Student: How does a nanobody grip a surface where greasy side chains, which favor burial, sit among acidic ones that need water or a polar partner? That is the problem at this site on the DUF2262 domain-containing protein from Brachyspira hampsonii.

The target sequence is: MNIKKTVTDFLIDKQCLELAQEWVITNEQIDENTYKNQSGELITIPIKEEDFFNAIYIDTILIDFDEDETRPDTTLHILFEPDYFKHHSLIIYIDGERNIEYGDIAG

The starting nanobody is: EVQLVESGGGTVQPGGSLRLSCEVSGTIVSSNPMGWDRQAPGKQRELVATIFSKGFKAYADSVKGRFAISRDKDKNTVYLEMNNLKPEDTAVYYCDVRTFDSSTGYYKRSWGQGTQVTVSS

Predicted complex (target, then binder):
């Protein structure tokens, strides 16, 4: 499994760029289209697609083998730099059937 | 034209509870981020709760665990359950919506006239 491609494909399929923009606008507004996140970084709306995908990094990979499964369950914790989600991570669940679930936003 | 009408405010004693309602017309509550702001006399407006288009929720630290935002898509209404109210929660509460204007690249905020919440002994 190519984890980077899997994450990228999931984020596109679930329109996570649009979600990131909704989260960004809950930060301190500097001008008409610019917001300051909790770390002091400036983010301009709309977020360019290239910038969004270049900001991704995988913080945690959890792999769980069920005794009756041939493929493990995997949990990915996704973060961004600059931070779009106010210190929250996106959580992607991949079950043993390779079904990908939009799991949660945790922080 | 987006219109928001807040209701449910009132006077309660410390530790009390209130449920605010926001009836929305001119846009769909599940298609946009919806929020509750508050403004106490002499203070800046403060965002206290947000429900995002996909249903995720976020709260200001001062209200986490005490306030709960929700929505009813069929009634096009947003709610704020406020529990364990404190004197510092006294403010006018505004329901807001943020709609993206693709022609300018800006979000446009719309809000109602507000509903007063007073927490006093």
């Amino acid at each position: 499994m190519n984890i980077k491609k899997t994450v990228t494909d999931f984020l596109i399929d679930k329109q996570c760029l649009e979600l990131a923009q909704e989260w960004v606008i809950t930060n301190e507004q500097i001008d008409e289209n610019t917001y300051k996140n909790q770390s002091g970084e400036l983010i301009t709306i709309p977020i360019k697609e290239e910038d969004f995908f270049n900001a991704i990094y995988i913080d945690t990979i959890l792999i769980d083998f069920d005794e009756d499964e041939t493929r493990p369950d995997t949990t990915l914790h996704i973060l961004f730099e600059p931070d779009y989600f106010k210190h929250h991570s996106l959580i992607i669940y991949i079950d043993g059937e390779r079904n990908i679930e939009y799991g949660d936003i945790a922080g | 034209e987006v219109q928001l009408v807040e209701s449910g405010g009132g006077t309660v004693q410390p530790g009390g509870s209130l449920r605010l309602s926001c009836e929305v017309s001119g846009t769909i509550v599940s298609s946009n981020p919806m929020g509750w702001d508050r403004q106490a006399p002499g203070k800046q407006r403060e965002l206290v709760a947000t429900i995002f288009s996909k249903g995720f929720k976020a709260y200001a630290d001062s209200v986490k665990g005490r306030f709960a935002i929700s929505r009813d898509k069929d009634k096009n209404t947003v709610y704020l359950e406020m529990n364990n109210l404190k004197p510092e929660d006294t403010a006018v509460y505004y329901c807001d919506v943020r709609t993206f204007d693709s022609s300018t690249g800006y979000y446009k905020r719309s809000w109602g006239q507000g509903t007063q919440v007073t927490v006093s002994s």

Tutor: All the structures and outcomes here are model predictions, untested by experiment. Numbering runs sequentially along each chain, without an antibody scheme. The binder's CDR1 and CDR2 loops meet a target helix bearing Leu19, Glu22, Trp23, Ile25 and Thr26, while CDR3 reaches from that helix to neighboring loops. Mutations are always in the binder, and each design is built on the running best and compared with it.

Student: Could Phe52Val in CDR2 with Tyr106Asn in CDR3 give a tighter hold?

Tutor: No, the predicted hold is looser. Phe52 rests against target Glu22, Trp23 and Thr26, and Tyr106 against target Glu32 and Asn33. Removing both rings probably costs contact surface, but the variant has no reliable pose to inspect.

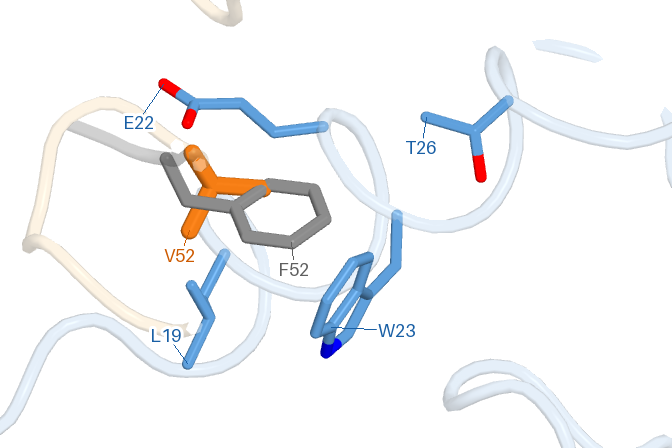
Phe52Val near target Glu22, Trp23 and Thr26, with the old side chain gray, the new one orange and target residues blue. Only one of the repeated predictions is pictured each time, with dashes for its possible hydrogen bonds; the text follows the consensus of the predictions, so the two can differ.

Student: How does Phe56Leu in CDR2 with Tyr106Ile change affinity?

Tutor: It probably leaves it unchanged. Leu56 keeps target Leu19 and Ile105 but loses Tyr102 and Asp104, while Ile106 keeps only target Glu32. Binder Phe52 gains target Leu19, perhaps compensating. The starting design stays.

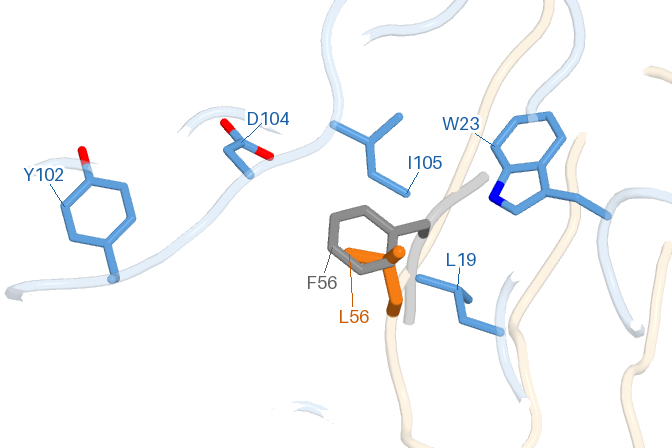
Phe56Leu beside target Leu19, Tyr102, Asp104 and Ile105.

Student: Does Arg98Tyr with Tyr106Arg, both in CDR3, sacrifice binding strength?

Tutor: Yes, predicted strength falls. Arg98 originally leans on target Ile25. Arginine at 106 might seem suited to target Glu32, but no dependable pose emerges, and neither mutation can be blamed alone.

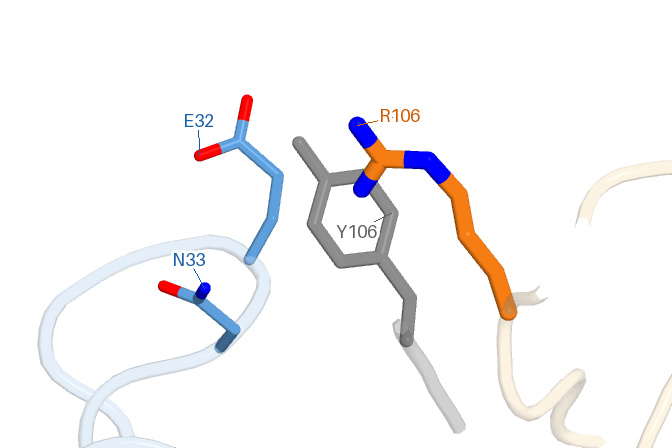
Tyr106Arg overlaid on the earlier pose, near target Glu32 and Asn33.

Student: Is Phe52Tyr with Phe56Leu predicted to strengthen or weaken binding?

Tutor: To weaken it greatly, leaving the pose uncertain. Leu56 is tolerated alongside Ile106, so suspicion falls on Tyr52, whose added hydroxyl may fit poorly against the target helix.

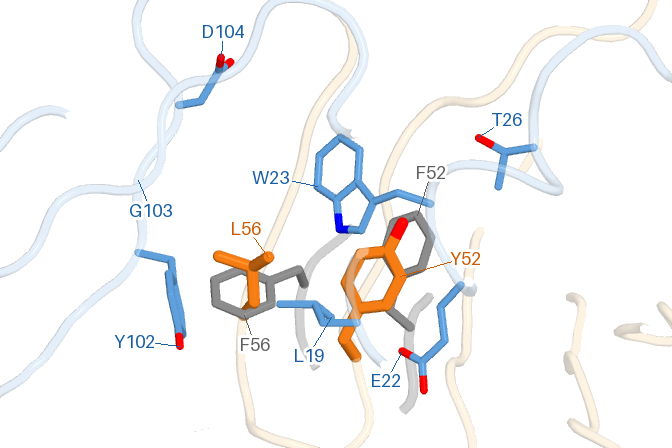
Phe52Tyr and Phe56Leu with target Leu19, Glu22, Trp23 and Tyr102.

Student: Which way does Lys54Gln in CDR2 with Tyr107Val in CDR3 shift affinity?

Tutor: Downward; affinity likely drops steeply. Lys54 touches target Leu19, and Tyr107 spans target Ile25 and Ile45. Valine may be too short to cover both, though the lost positive charge could also matter. The new pose is unresolved.

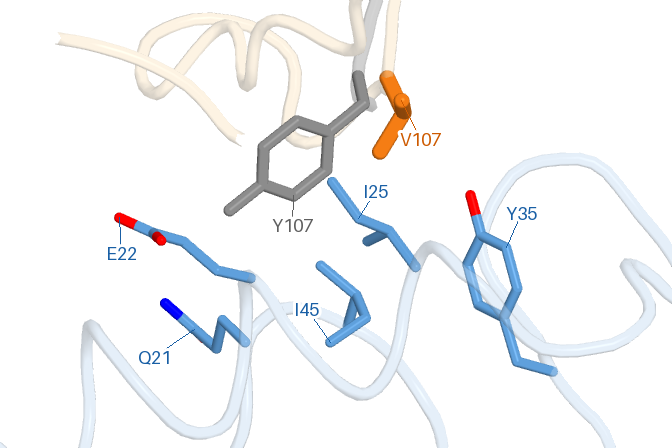
Tyr107Val near target Ile25 and Ile45.

Student: Could Lys54Arg with Thr99Glu in CDR3 tighten the hold?

Tutor: No, the modelled hold stays similar. Arg54 trades target Leu19 for hydrogen bonds to the backbone and side chain of target Gln15, and binder Phe52 picks up Leu19. Position 99 makes no lasting contact either way. Exposed hydrogen bonds may gain little over bonds to water.

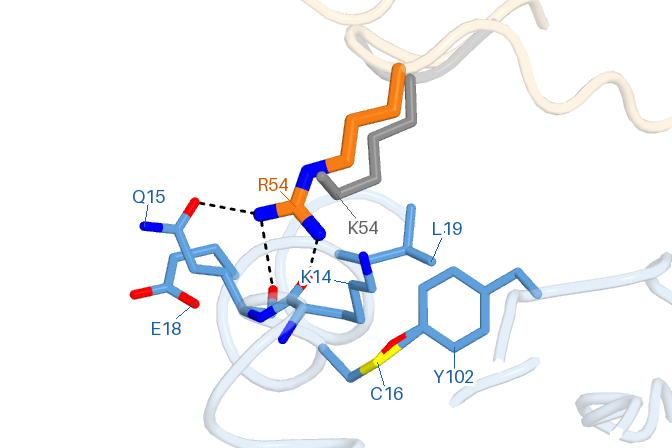
Lys54Arg near target Gln15 and Leu19.

Student: How does Pro33Ala in CDR1 with Gly105Leu in CDR3 change affinity?

Tutor: It probably lowers it, and no trustworthy pose remains. Pro33 sits against target Glu22, while Gly105 grazes target Ile45 and Pro46. Losing proline's rigidity or adding bulk at the glycine could each disturb a loop.

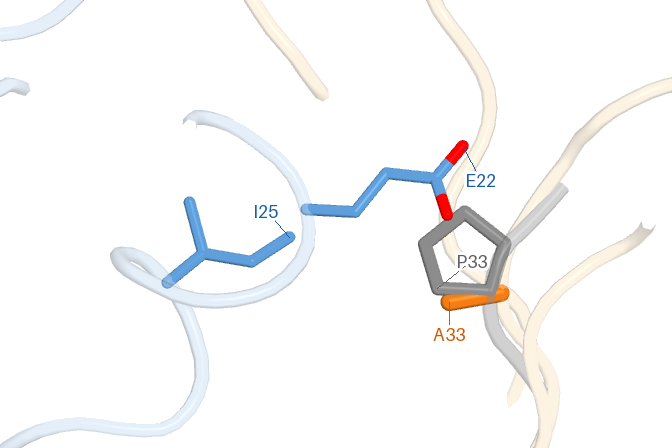
Pro33Ala overlaid on the earlier pose, near target Glu22 and Ile25.

Student: Does Ser53Thr in CDR2 with Arg98Tyr sacrifice strength?

Tutor: No, predicted strength improves, making this the running best. Thr53 preserves serine's backbone and side-chain hydrogen bonds to target Glu22 and adds packing against it. Tyr98 covers target Thr26 as well as Ile25. Both plausibly help, and the earlier loss with Tyr98 may owe more to its partner, Arg106.

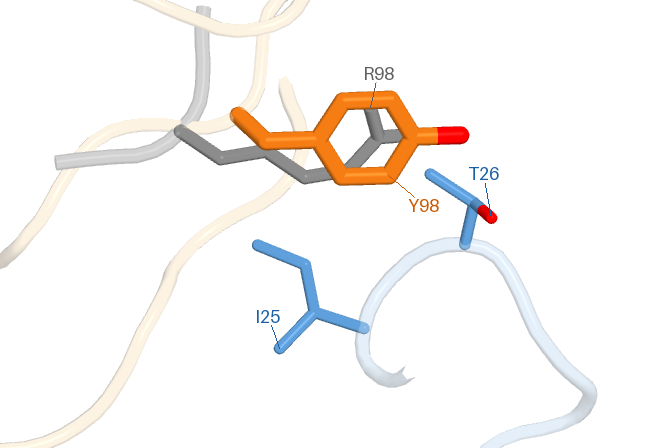
Arg98Tyr beside target Ile25 and Thr26.

Student: Should Phe100Lys with Ser103Ala, both in CDR3, strengthen or weaken binding?

Tutor: They are predicted to strengthen it, and both carry forward. Neither original residue has a steady contact. Lys100 only brushes target Gln21, Ala103 stays clear, and binder Tyr106 gains target Pro46. A positive charge may suit this acidic target, but the contacts explain little.

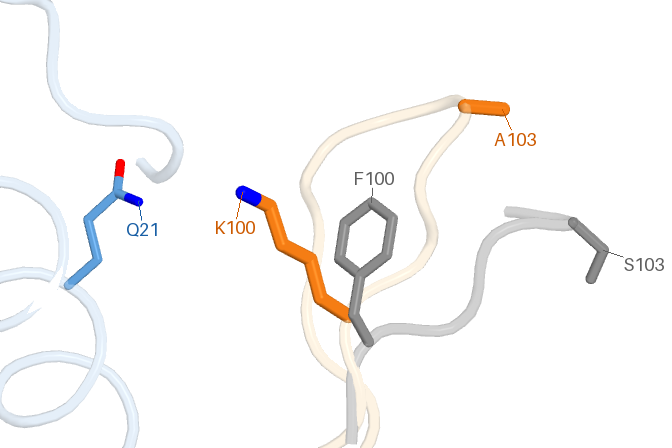
Phe100Lys and Ser103Ala, with target Gln21.

Student: In which direction does Thr53Lys with Tyr106Phe move affinity?

Tutor: Sharply downward, in the prediction. Lys53 keeps the backbone hydrogen bond to target Glu22 but loses the side-chain one. The binder shifts: Phe106 moves to target Gln29, Ile30 and Asp31, and Tyr107 leaves target Ile45. A new salt bridge from binder Lys64 to target Asp104 does not make up the loss.

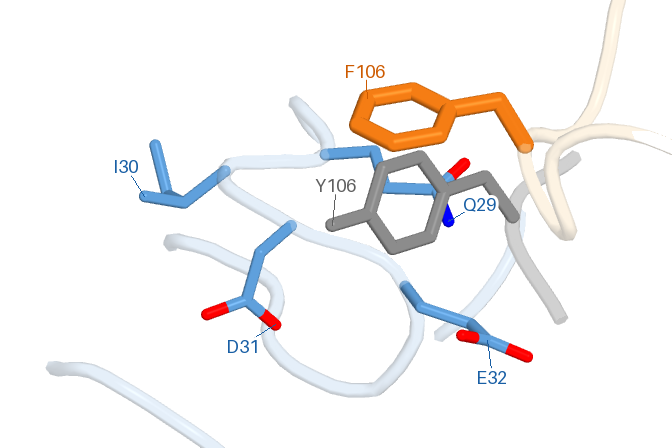
Tyr106Phe near target Gln29, Ile30 and Asp31, with the old binder overlaid on the new pose.

Student: Could Phe56Tyr with Tyr106Trp give a firmer grip?

Tutor: No, the computed grip is similar, so neither is kept. Tyr56 retains target Leu19, Tyr102 and Ile105 but loses Asp104. Trp106 retains target Glu32 and Asn33 but loses Pro46. Larger rings add no new partners here.

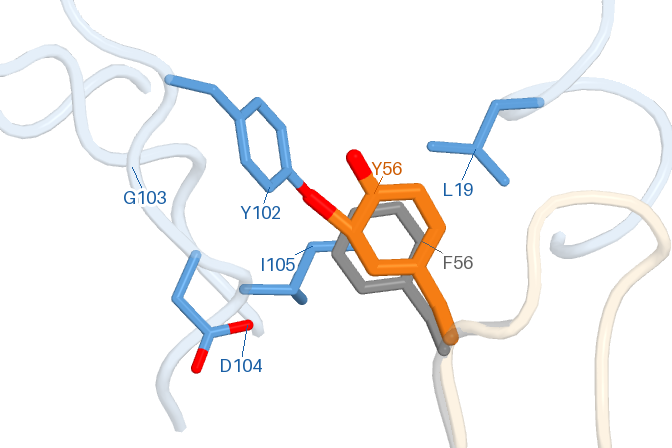
Phe56Tyr beside target Leu19, Tyr102 and Ile105.

Student: How does Lys57Thr in CDR2 with Tyr106Thr affect affinity?

Tutor: It probably stays put. Neither residue at 57 steadily touches the target, and Thr106 merely skims target Glu32, Asn33 and Ile45. A ring at 106 therefore seems dispensable.

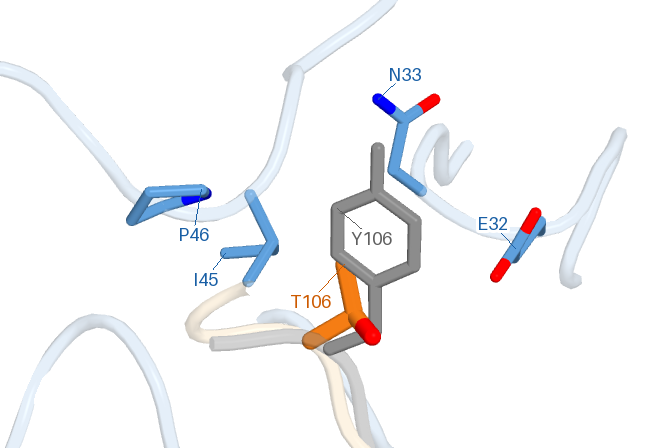
Tyr106Thr near target Glu32, Asn33 and Ile45.

Student: Does Ile28Thr with Ser30Thr, both in CDR1, cost binding strength?

Tutor: No, predicted strength is preserved. Neither position engages the target before or after, and the running best stands.

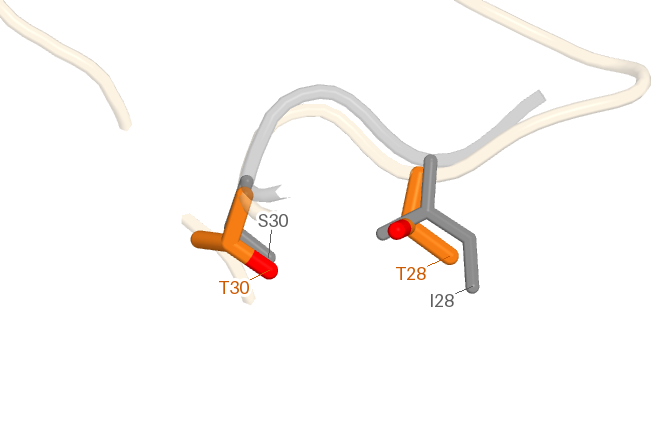
Ile28Thr and Ser30Thr, with no target residue close enough to draw.

Student: Is Pro33Arg with Lys100Tyr expected to strengthen or weaken binding?

Tutor: To weaken it severely, with no credible pose. Arginine may be too bulky for proline's place against target Glu22, despite the opposite charges. Tyr100 also removes the lysine near target Gln21, so the cause is unclear.

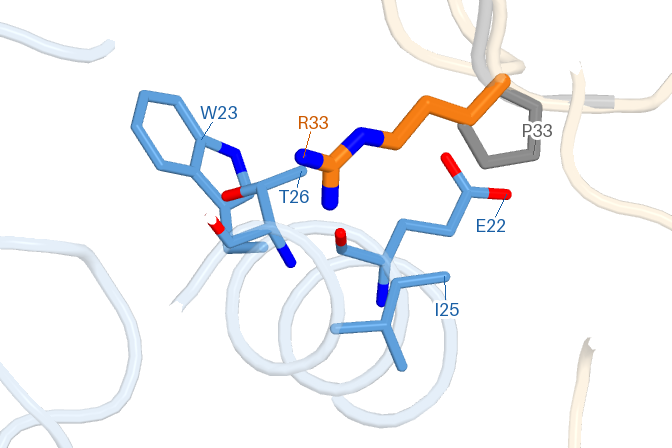
Pro33Arg overlaid on the earlier pose, near target Glu22, Trp23 and Thr26.

Student: Which way does Phe52Trp with Tyr98Thr push affinity?

Tutor: Downward; it likely falls a long way. Tryptophan may crowd target Glu22 and Trp23, where Phe52 sits, while threonine gives up the ring covering target Ile25 and Thr26. Without a settled pose, both remain guesses.

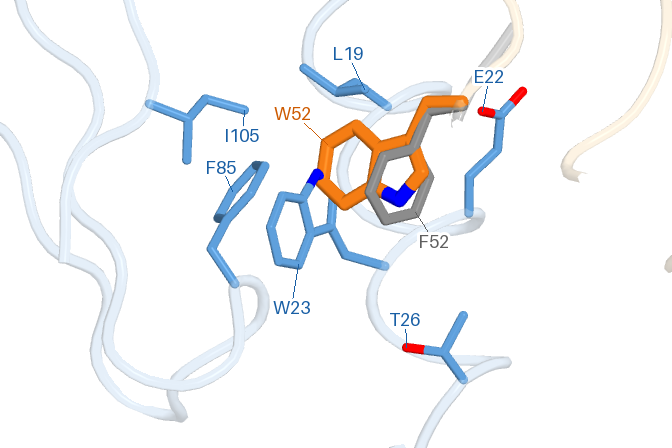
Phe52Trp overlaid on the earlier pose, near target Glu22, Trp23 and Thr26.

Student: Could Phe52Ser with Tyr106Ser tighten the hold?

Tutor: No, the predicted hold is far looser. Ser106 hydrogen-bonds to target Glu32 and Asn33, but Ser52 makes only glancing contact with target Leu19, Glu22 and Trp23. Since a small residue at 106 can be tolerated, losing the ring at 52 is the likelier cause.

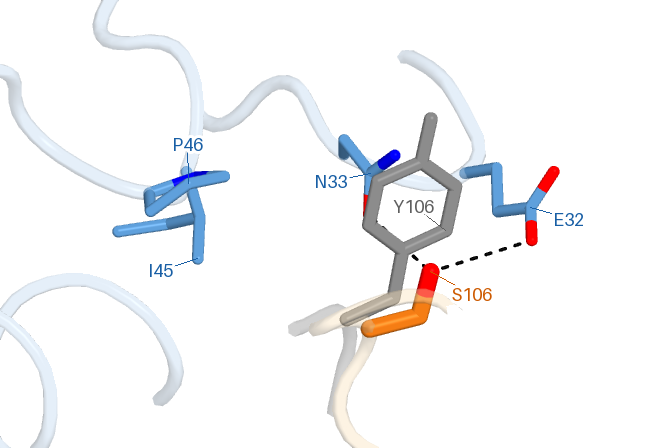
Tyr106Ser near target Glu32 and Asn33.

Student: How does Phe52Tyr with Tyr106Phe change affinity?

Tutor: It probably lowers it greatly. Tyr52 keeps target Glu22 and Trp23 and adds a hydrogen bond to Thr26, but the pose shifts, and Phe106 loses target Pro46 while keeping Glu32 and Asn33. Each mutation also appears in another much weaker design, so either could be responsible.

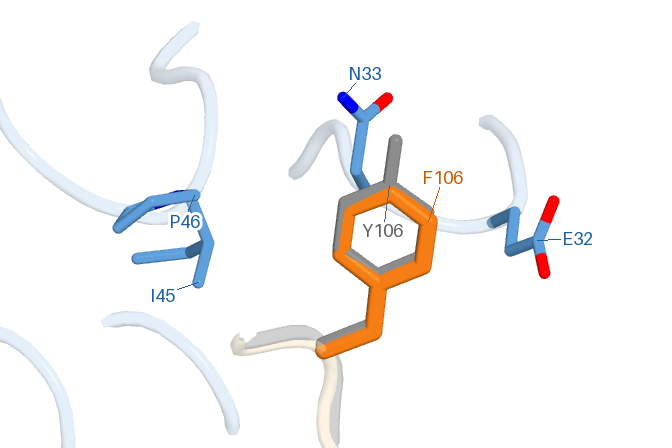
Tyr106Phe near target Glu32, Asn33 and Pro46.

Student: Does Ala58Asp in CDR2 with Thr99Ile sacrifice strength?

Tutor: No, predicted strength improves, and both are kept. Asp58 lies against target Trp23, as alanine does, and position 99 still has no steady contact. Aspartate might benefit from nearby target Lys86 and His88, but no bond to them appears, so the gain is unexplained.

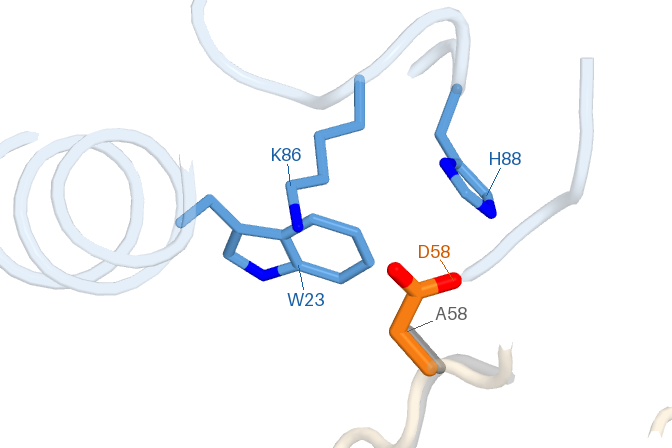
Ala58Asp near target Trp23, Lys86 and His88.

Student: Which design is best overall?

Tutor: That one, combining Ser53Thr, Ala58Asp, Arg98Tyr, Thr99Ile, Phe100Lys and Ser103Ala. It is predicted to bind far better than the start, with a confidently modelled interface.

Its sequence is: EVQLVESGGGTVQPGGSLRLSCEVSGTIVSSNPMGWDRQAPGKQRELVATIFTKGFKDYADSVKGRFAISRDKDKNTVYLEMNNLKPEDTAVYYCDVYIKDSATGYYKRSWGQGTQVTVSS

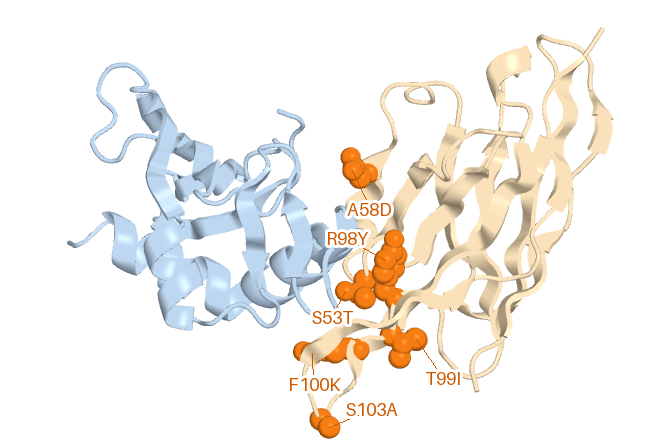
The final complex, with the target pale blue, the binder pale orange and side chains that differ from the start as orange spheres.

Student: So what does this target want from a binder?

Tutor: The predictions favor close packing along its helix, with polar partners for target Glu22. On the binder, that means phenylalanine at 52 against target Glu22, Trp23 and Thr26, proline at 33, and a small hydroxyl side chain at 53, preferably threonine. They also favor tyrosines at 98 and 107 over target Ile25, with the latter reaching Ile45, and the pairs Lys100 with Ala103 and Asp58 with Ile99.

The edges look more forgiving. Binder position 54 takes lysine or arginine, 56 takes an aromatic ring or leucine beside target Leu19, and 106 accepts tyrosine, tryptophan, isoleucine or threonine.

The predictions discourage replacing Phe52 or Pro33, shortening Tyr107, and putting lysine at 53 or phenylalanine at 106, though all these mutations come in pairs, so individual blame is inferred. Avoid trading a snug fit for an extra hydrogen bond or salt bridge, since several designs gain one without any predicted gain in affinity.